# Nanobody design against ABC-three component system middle component 6

A tyrosine, offering both a ring to lie against and a hydroxyl to hydrogen bond with, marks the largely helical site on this target, ABC-three component system middle component 6 from Bacillales. The sequence used may be a single domain of the protein. All structures and binding outcomes here come from computational prediction, and none has been measured.

Target sequence: MDFFHLSKHQAVEENILVSSKIIYELLKSSMHIDELFLEYAHSRNLILSLNIERILYLSLAFLYSVNKVEITNNMVRRA

Starting nanobody: QVQLQESGGGLVQAGGSLRLSCAASGTLSSINLMGWYRQAPGKERELVASIFADGTAFYADSVKGRFTISRDNAKNTVYLQMNSLKPEDTAVYYCAVIVVYIGGFRGGNDYWGQGTQVTVSS

This is the structural model for those sequences.
């Protein structure tokens, strides 16, 4: 089962799931949150804004909630 | 620190309903994810449902359409309405809250209740 398909999709829910998948794929190794967010913005051809950062924090909370990432001292890694 | 108090578990016949409640005391960050997890004997703990403060909710496929998560932000309380219960839903249900602070996400920012038993008899 694809762990990114846990609920009925809505526009907001789909944005978090899409961002979560991209974040998870970027994590080839342990990364600091600042580095991860910058890499996310670069991969999406985006400027890192406060609204983008909020979505990324929600995405990390989601990934943590389903045991896909571990976070220690702002270092993120796949679990 | 955040403390969680769960209530609403018990024994119910298949096809019945239960409503779980979990009140969080203490200070929650502006970004927090409240949710319910369950663990049946011999199985890994799994997410049942979770909900952000803005009402965005996620459900496991096994409960979709039968369970509804909601929250009352003024009371920092999350609810799980469980309808059409099946024996397979028998488990210890845990309330959890994940908090995120601006400027960083830190490990150990998850808080867990003691769990409440839900038993669904055939």
């Amino acid at each position: 089962m694809d762990f990114f398909h846990l609920s009925k999709h809505q526009a907001v829910e789909e944005n978090i799931l899409v961002s979560s998948k991209i974040i998870y794929e970027l994590l080839k190794s342990s990364m600091h949150i600042d580095e991860l967010f910058l890499e996310y913005a670069h991969s999406r051809n985006l400027i890192l804004s406060l609204n983008i950062e909020r979505i990324l924090y929600l995405s990390l909370a989601f990934l943590y909630s389903v045991n896909k990432v571990e976070i220690t001292n702002n270092m993120v890694r796949r679990a | 620190q955040v403390q969680l108090q769960e209530s609403g578990g018990g024994l119910v016949q298949a096809g019945g309903s239960l409503r779980l409640s979990c009140a969080a005391s203490g200070t929650l960050s502006s970004i927090n994810l409240m949710g319910w997890y369950r663990q049946a004997p011999g199985k890994e703990r799994e997410l049942v449902a979770s909900i952000f403060a803005d009402g965005t909710a996620f459900y496991a496929d096994s409960v979709k359409g039968r369970f509804t998560i909601s929250r009352d932000n003024a009371k920092n309380t999350v609810y799980l309405q469980m309808n059409s219960l099946k024996p397979e839903d028998t488990a210890v249900y845990y309330c959890a809250v994940i908090v995120v602070y601006i400027g960083g996400f830190r490990g150990g920012n998850d808080y867990w209740g003691q769990g409440t038993q839900v038993t669904v008899s055939s």

Numbering is sequential along each chain and follows no antibody scheme. The tyrosine is target Y64, which shares a helix with R54, Y57, L58, A61, F62 and S65. Target V12, E13, I16 and L17 form a neighbouring helical patch, while I71 and T72 lie on a strand leading into the loop of N73 and N74. At the start, the nanobody's CDR2 reaches the patch and R54, CDR3 covers Y57, Y64 and the strand, and framework Y37 hydrogen bonds to the backbone of target S65. Every swap is made in the binder, on the running best.

1. T56I and F105W. T56 in CDR2 rests on target E13, while F105 in CDR3 contacts target A61 and I71 and hydrogen bonds through its backbone to N74. The pair is expected to make a much stronger binder and becomes the running best. I56 spreads over target V12, E13 and I16, and W105 adds L60, Y64 and backbone pairing with N73 and N74. Both probably bury more nonpolar surface, though their shares cannot be separated.

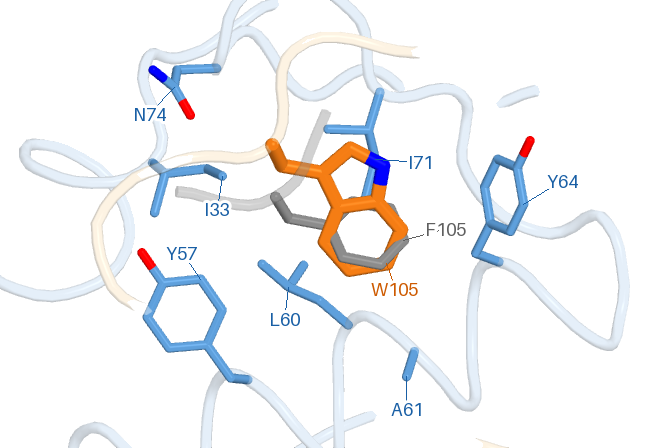
F105W, with the old side chain in gray, the new one in orange and target residues, including L60, A61, Y64 and I71, in blue. Dashes in these pictures mark polar contacts in a single prediction; the text follows the consensus of the predictions, so the two can differ.

2. L33I and D110V. L33 in CDR1 touches target A61, and D110 in CDR3 lies against target Y64 and hydrogen bonds to it. Predicted affinity decreases sharply, and both swaps are dropped. The nanobody can no longer be placed reliably. Valine cannot make the aspartate's hydrogen bond, which may matter, but the altered branching at 33 could also contribute.

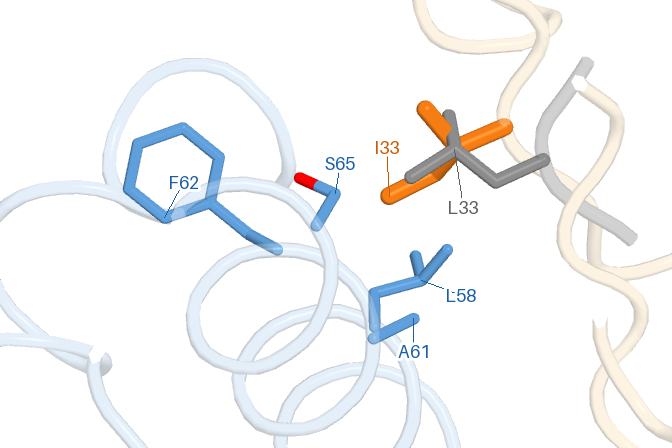
L33I beside target L58, A61, F62 and S65.

3. L33F and R106I. L33 contacts target A61, and R106 in CDR3 pairs its backbone with that of target N73. The modelled interface deteriorates greatly, so the running best stands. F33 meets target S65 instead, and I106 lies against target I33, I71 and N74. Binder V100 and G103 lose target Y57, suggesting a shift in CDR3 that the new contacts do not repay.

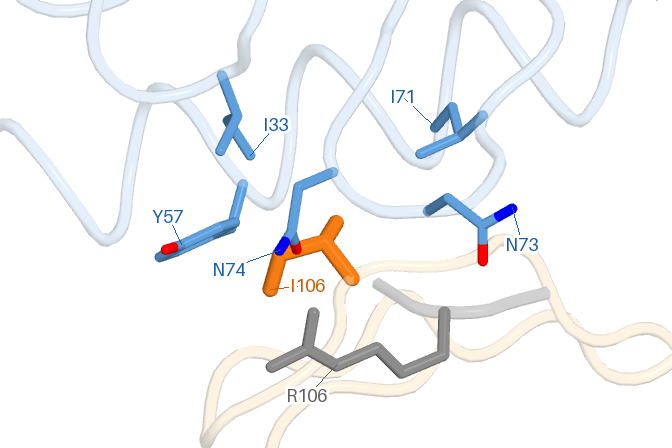
R106I among target I33, Y57, I71, N73 and N74.

4. F52H and F58W. In CDR2, F52 sits on target L58 and A61, and F58 on target I16, L17 and F62. These swaps are predicted to destabilize the complex severely and are discarded. No dependable binding position emerges. Histidine may be too polar for this greasy surface, or tryptophan too large.

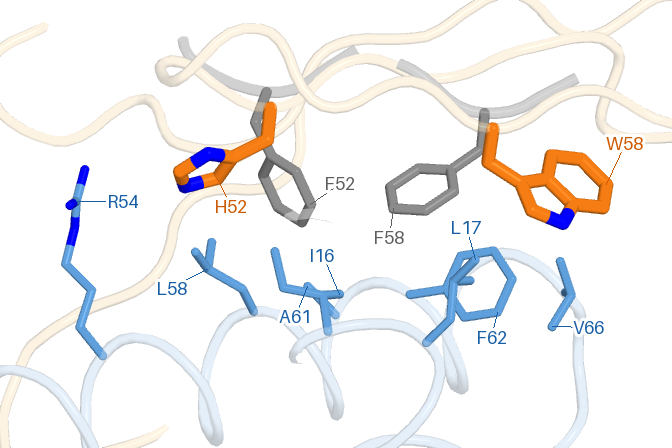
F58W and F52H near target I16, L17, L58, A61 and F62.

5. V100G, G104L and R106S. In CDR3, V100 contacts target Y57, G104 grazes Y57 and N74, and R106 pairs with the N73 backbone. The result is expected to be a far weaker binder and is not kept. Its placement is uncertain. Removing one glycine and adding another could reshape the loop, on top of the loss of the valine and arginine side chains.

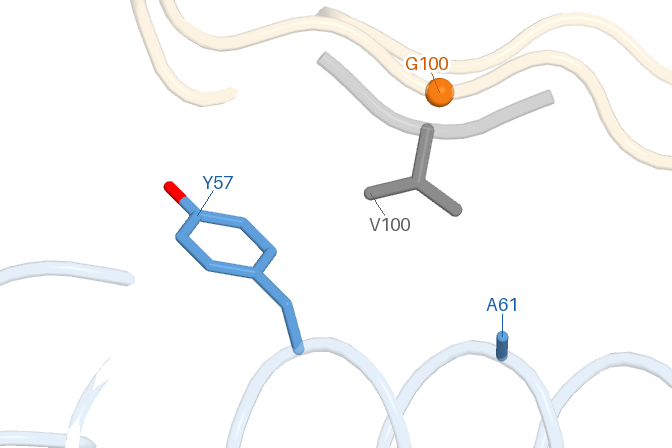
V100G near target Y57 and A61, with the variant laid onto the earlier design's pose.

6. W105Y. W105 lies against target L60, A61, Y64 and I71, with backbone bonds to N73 and N74. Predicted affinity increases, and this becomes the running best. Y105 contacts only N73, but binder I31 gains target Y57, V100 moves from Y57 to A61, and R106 reaches target I33. The benefit seems to come from a rearranged CDR3 more than from the tyrosine's own contact.

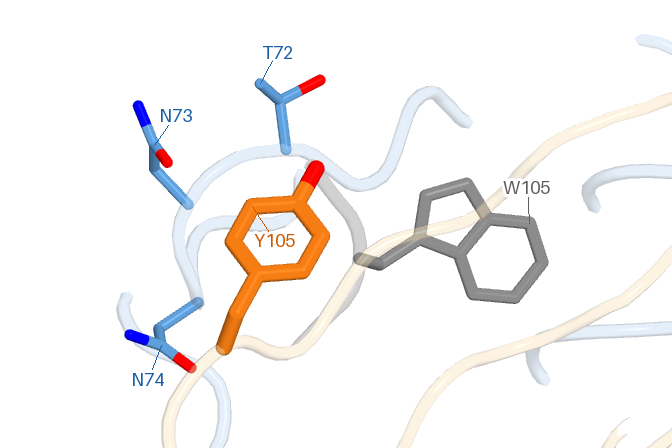
W105Y near target T72, N73 and N74, with the old binder laid onto the new pose.

7. D54N, G108V and D110A. D54 in CDR2 forms a salt bridge with target R54, G108 in CDR3 pairs with the target I71 backbone, and D110 hydrogen bonds to Y64. The combination is expected to hurt badly and is set aside. N54 only brushes target L58, V108 touches Y64 and I71 without the backbone bond, and A110 keeps only its packing against Y64. The lost polar interactions probably outweigh the added nonpolar contact.

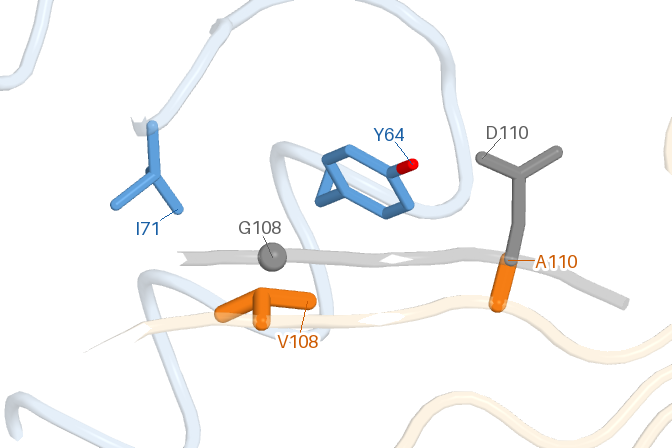
G108V and D110A beside target Y64 and I71.

8. F58M and R106L. F58 covers target I16, L17 and F62. R106 by now lies along target I33, forms a salt bridge with D34, hydrogen bonds to Y57 and N74, and pairs with the backbone of N73 and N74. The modelled interface deteriorates markedly, and neither swap stays. M58 retains only F62. L106 keeps the backbone bonds and finds nonpolar partners, but loses the salt bridge and side-chain hydrogen bonds. Either loss could account for the decline.

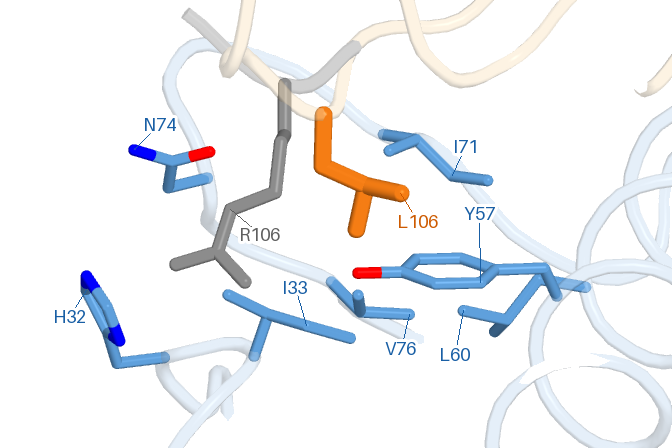
R106L among target I33, Y57, L60, I71 and N74.

9. I56H, G107F and N109A. I56 covers target V12, E13 and I16. In CDR3, G107 has only marginal contact with target I71 and T72, as does N109 with Y64. Predicted affinity falls steeply, leaving the running best unchanged. With no trustworthy pose, the cause is open: histidine may suit the nonpolar patch poorly, or the other swaps may distort CDR3.

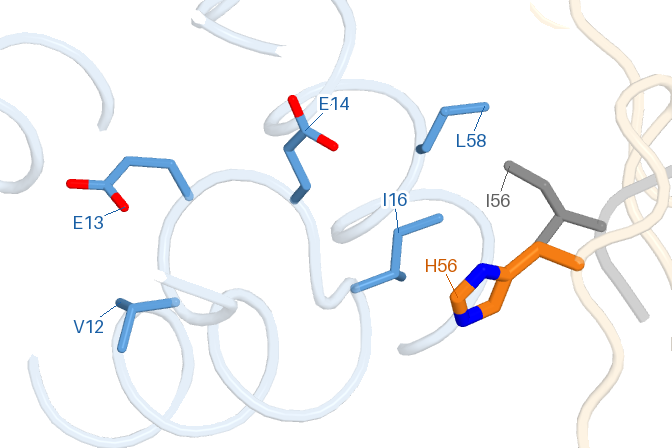
I56H near target V12, E13, I16 and L58.

10. G107K. G107 skims target I71 and T72. This swap is predicted to destabilize the complex greatly and is dropped. K107 skims the same residues, so contacts do not explain the result. The loop may need a backbone shape that glycine adopts most easily.

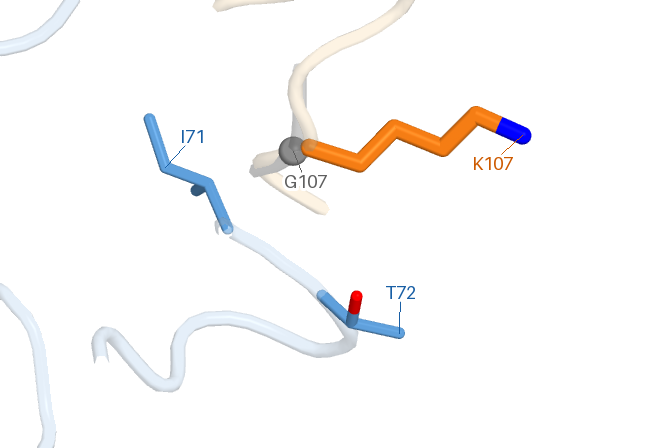
G107K beside target I71 and T72.

11. N109V. N109 sits at the fringe of target Y64. The variant is expected to be a much weaker binder, and asparagine stays. The model cannot settle on a placement. Since so little target contact is at stake, N109 may serve to shape CDR3.

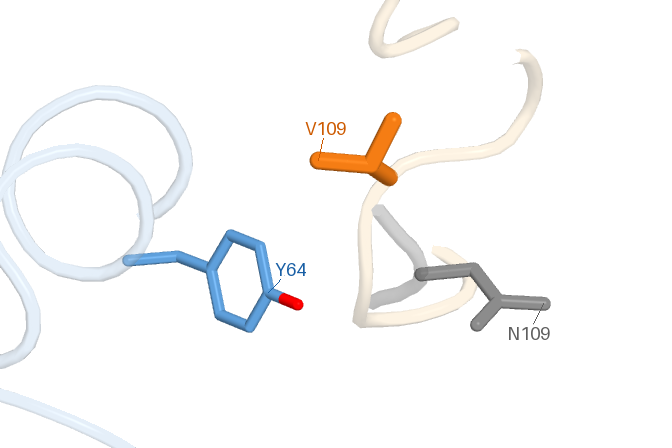
N109V near target Y64.

12. I56T, N109K and D110V. I56 contacts target V12, E13 and I16, N109 grazes Y64, and D110 hydrogen bonds to Y64. Together the swaps are expected to hurt severely, and none is carried forward. The pose is again unreliable. Step 11 shows that changing 109 can be enough for this, so the other swaps cannot be judged here.

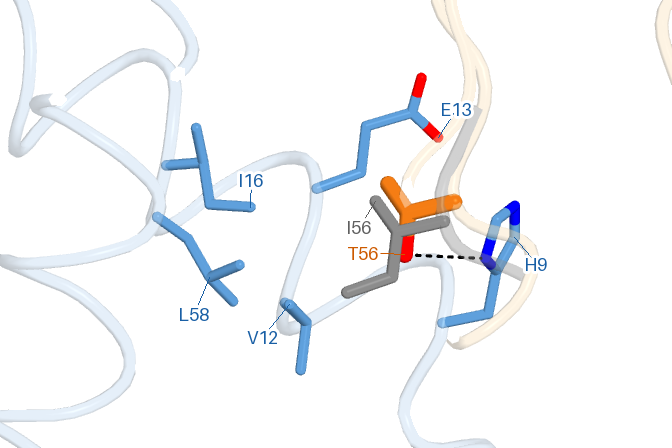
I56T near target V12, E13, I16 and L58.

13. F58Y, Y105Q and N109Q. F58 lies on target I16, L17 and F62, Y105 on N73, and N109 at the edge of Y64. The modelled interface deteriorates substantially, and the running best holds. Q105 and Q109 keep their predecessors' contacts, while Y58 retains only F62. Its hydroxyl may fit the nonpolar patch poorly, although losing N109 is also a plausible cause.

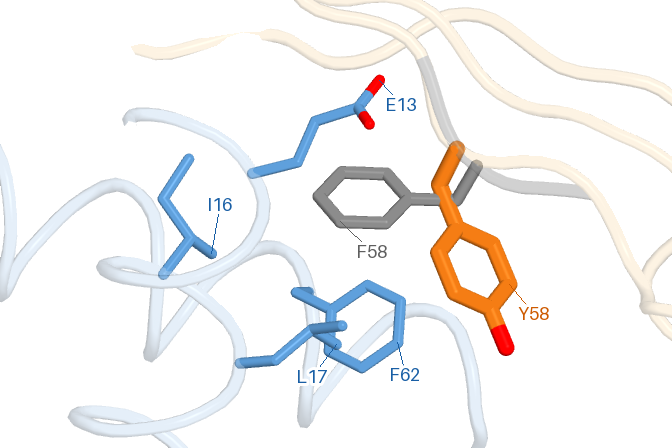
F58Y near target E13, I16, L17 and F62.

14. A57T. A57 in CDR2 makes only glancing contact with target E13. Predicted affinity is essentially unchanged, and the swap is not adopted. T57 is just as peripheral, probably leaving it little to gain or disturb.

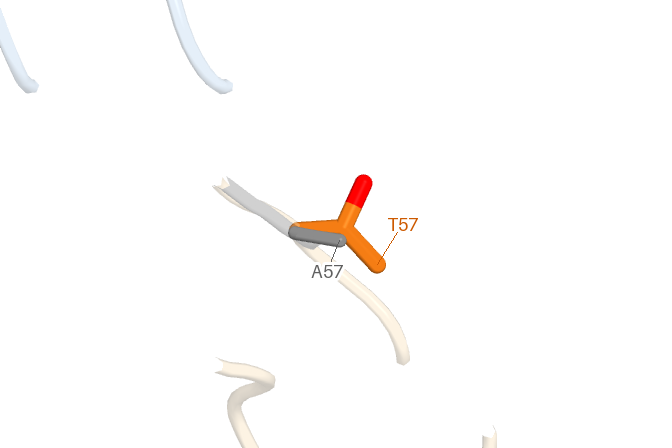
A57T, with no target residue close enough to be drawn.

15. D54E, Y105T and G108A. D54 forms the salt bridge with target R54, Y105 touches N73, and G108 pairs with the I71 backbone. The set is predicted to stabilize the complex and becomes the running best. E54 keeps the bridge and T105 keeps N73. A108 preserves the backbone bond while adding contact with Y64 and I71. Its methyl group may fill a small gap, but no swap is tested separately.

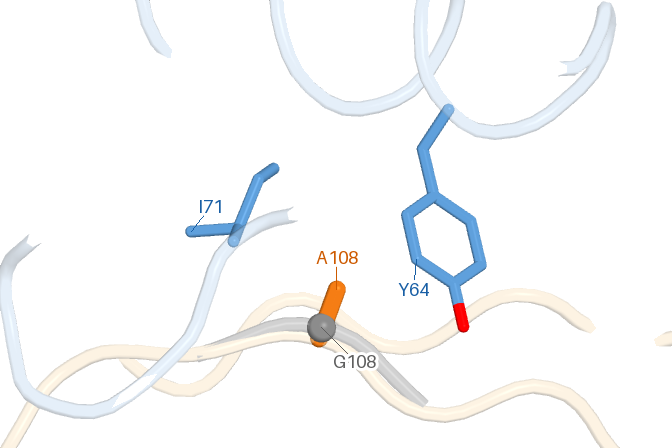
G108A beside target Y64 and I71.

16. F52G and G104Q. F52 rests on target L58 and A61, and G104 lightly brushes N74. The variant is expected to be a weaker binder and is not kept. G52 has no consistent partner, Q104 remains marginal, and T105 loses N73. Binder L33 gains target A61 and F62, and binder L47 gains V66, which may partly make up for the missing ring.

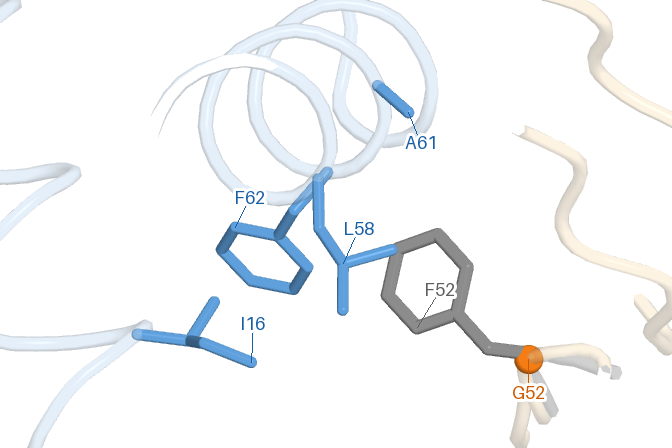
F52G near target I16, L58, A61 and F62.

17. A108Y. A108 touches target Y64 and I71 and pairs with the I71 backbone. Predicted affinity decreases greatly, so alanine stays. Y108 adds target L60, A61 and a hydrogen bond to the Y57 backbone, but loses the backbone bond to I71. Binder I31 loses Y57, V100 loses A61, and R106 loses its pairing with N73. The ring apparently wins its contacts by displacing its neighbours.

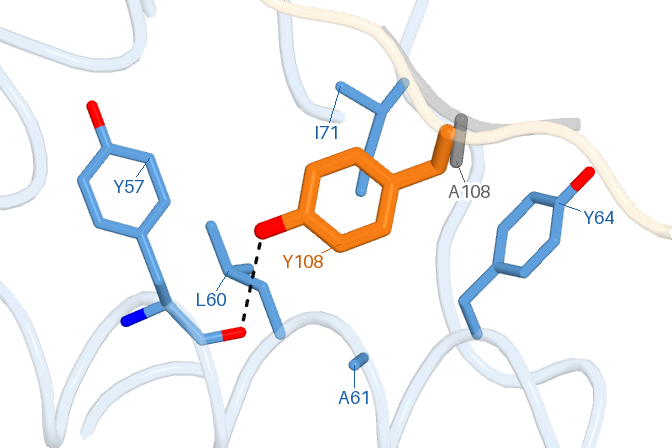
A108Y among target Y57, L60, A61, Y64 and I71.

18. E54Y and F58L. E54 forms the salt bridge with target R54, and F58 contacts E13, I16, L17 and F62. The pair is expected to hurt considerably and is discarded. Y54 lies against R54 and hydrogen bonds to it but offers no opposite charge. L58 gives up I16 and L17, and binder F52 loses A61. Both weaker charge pairing and thinner nonpolar coverage may contribute.

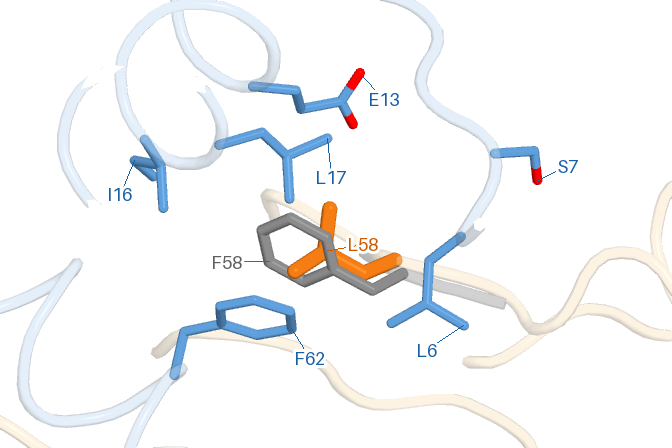
F58L near target E13, I16, L17 and F62.

The best design overall comes from step 15 and differs from the start by D54E, T56I, F105T and G108A. It is expected to be a much stronger binder than the starting nanobody, and its interface is modelled with confidence.

Final nanobody: QVQLQESGGGLVQAGGSLRLSCAASGTLSSINLMGWYRQAPGKERELVASIFAEGIAFYADSVKGRFTISRDNAKNTVYLQMNSLKPEDTAVYYCAVIVVYIGGTRGANDYWGQGTQVTVSS

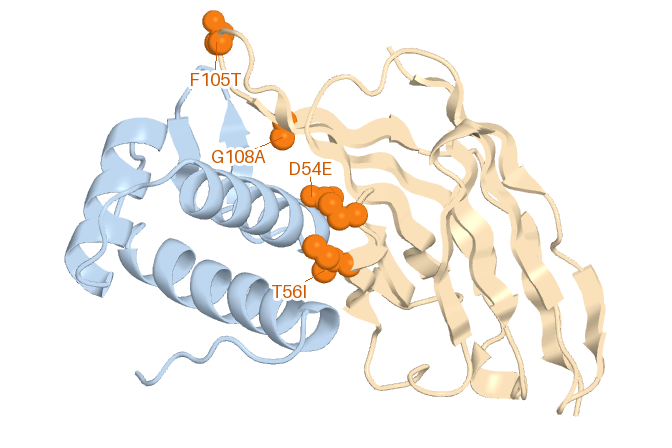
The final complex, with the target in pale blue, the binder in pale orange and the side chains that differ from the start as orange spheres.

The predictions favor nonpolar coverage of the target's helices, with polar anchors around it, though many of these preferences rest on combined swaps. In CDR2, they favor phenylalanine at 52 over target L58 and A61, isoleucine at 56 over V12, E13 and I16, phenylalanine at 58 over I16, L17 and F62, and an acid at 54 facing target R54. Binder I31, I98, V100 and I102 add nonpolar contact along target Y57, A61, Y64 and S65, and Y37 bonds to the S65 backbone.

In CDR3, the models favor arginine at 106 to reach target D34, Y57 and N74, a small residue at 108 that keeps the backbone bond to I71, and aspartate at 110 for Y64. Position 105 needs no large ring in the final pose. The predictions argue against bulk at 108, neutralizing the charged anchors, and replacing G107 or N109, which appear to matter despite scant contact with the target.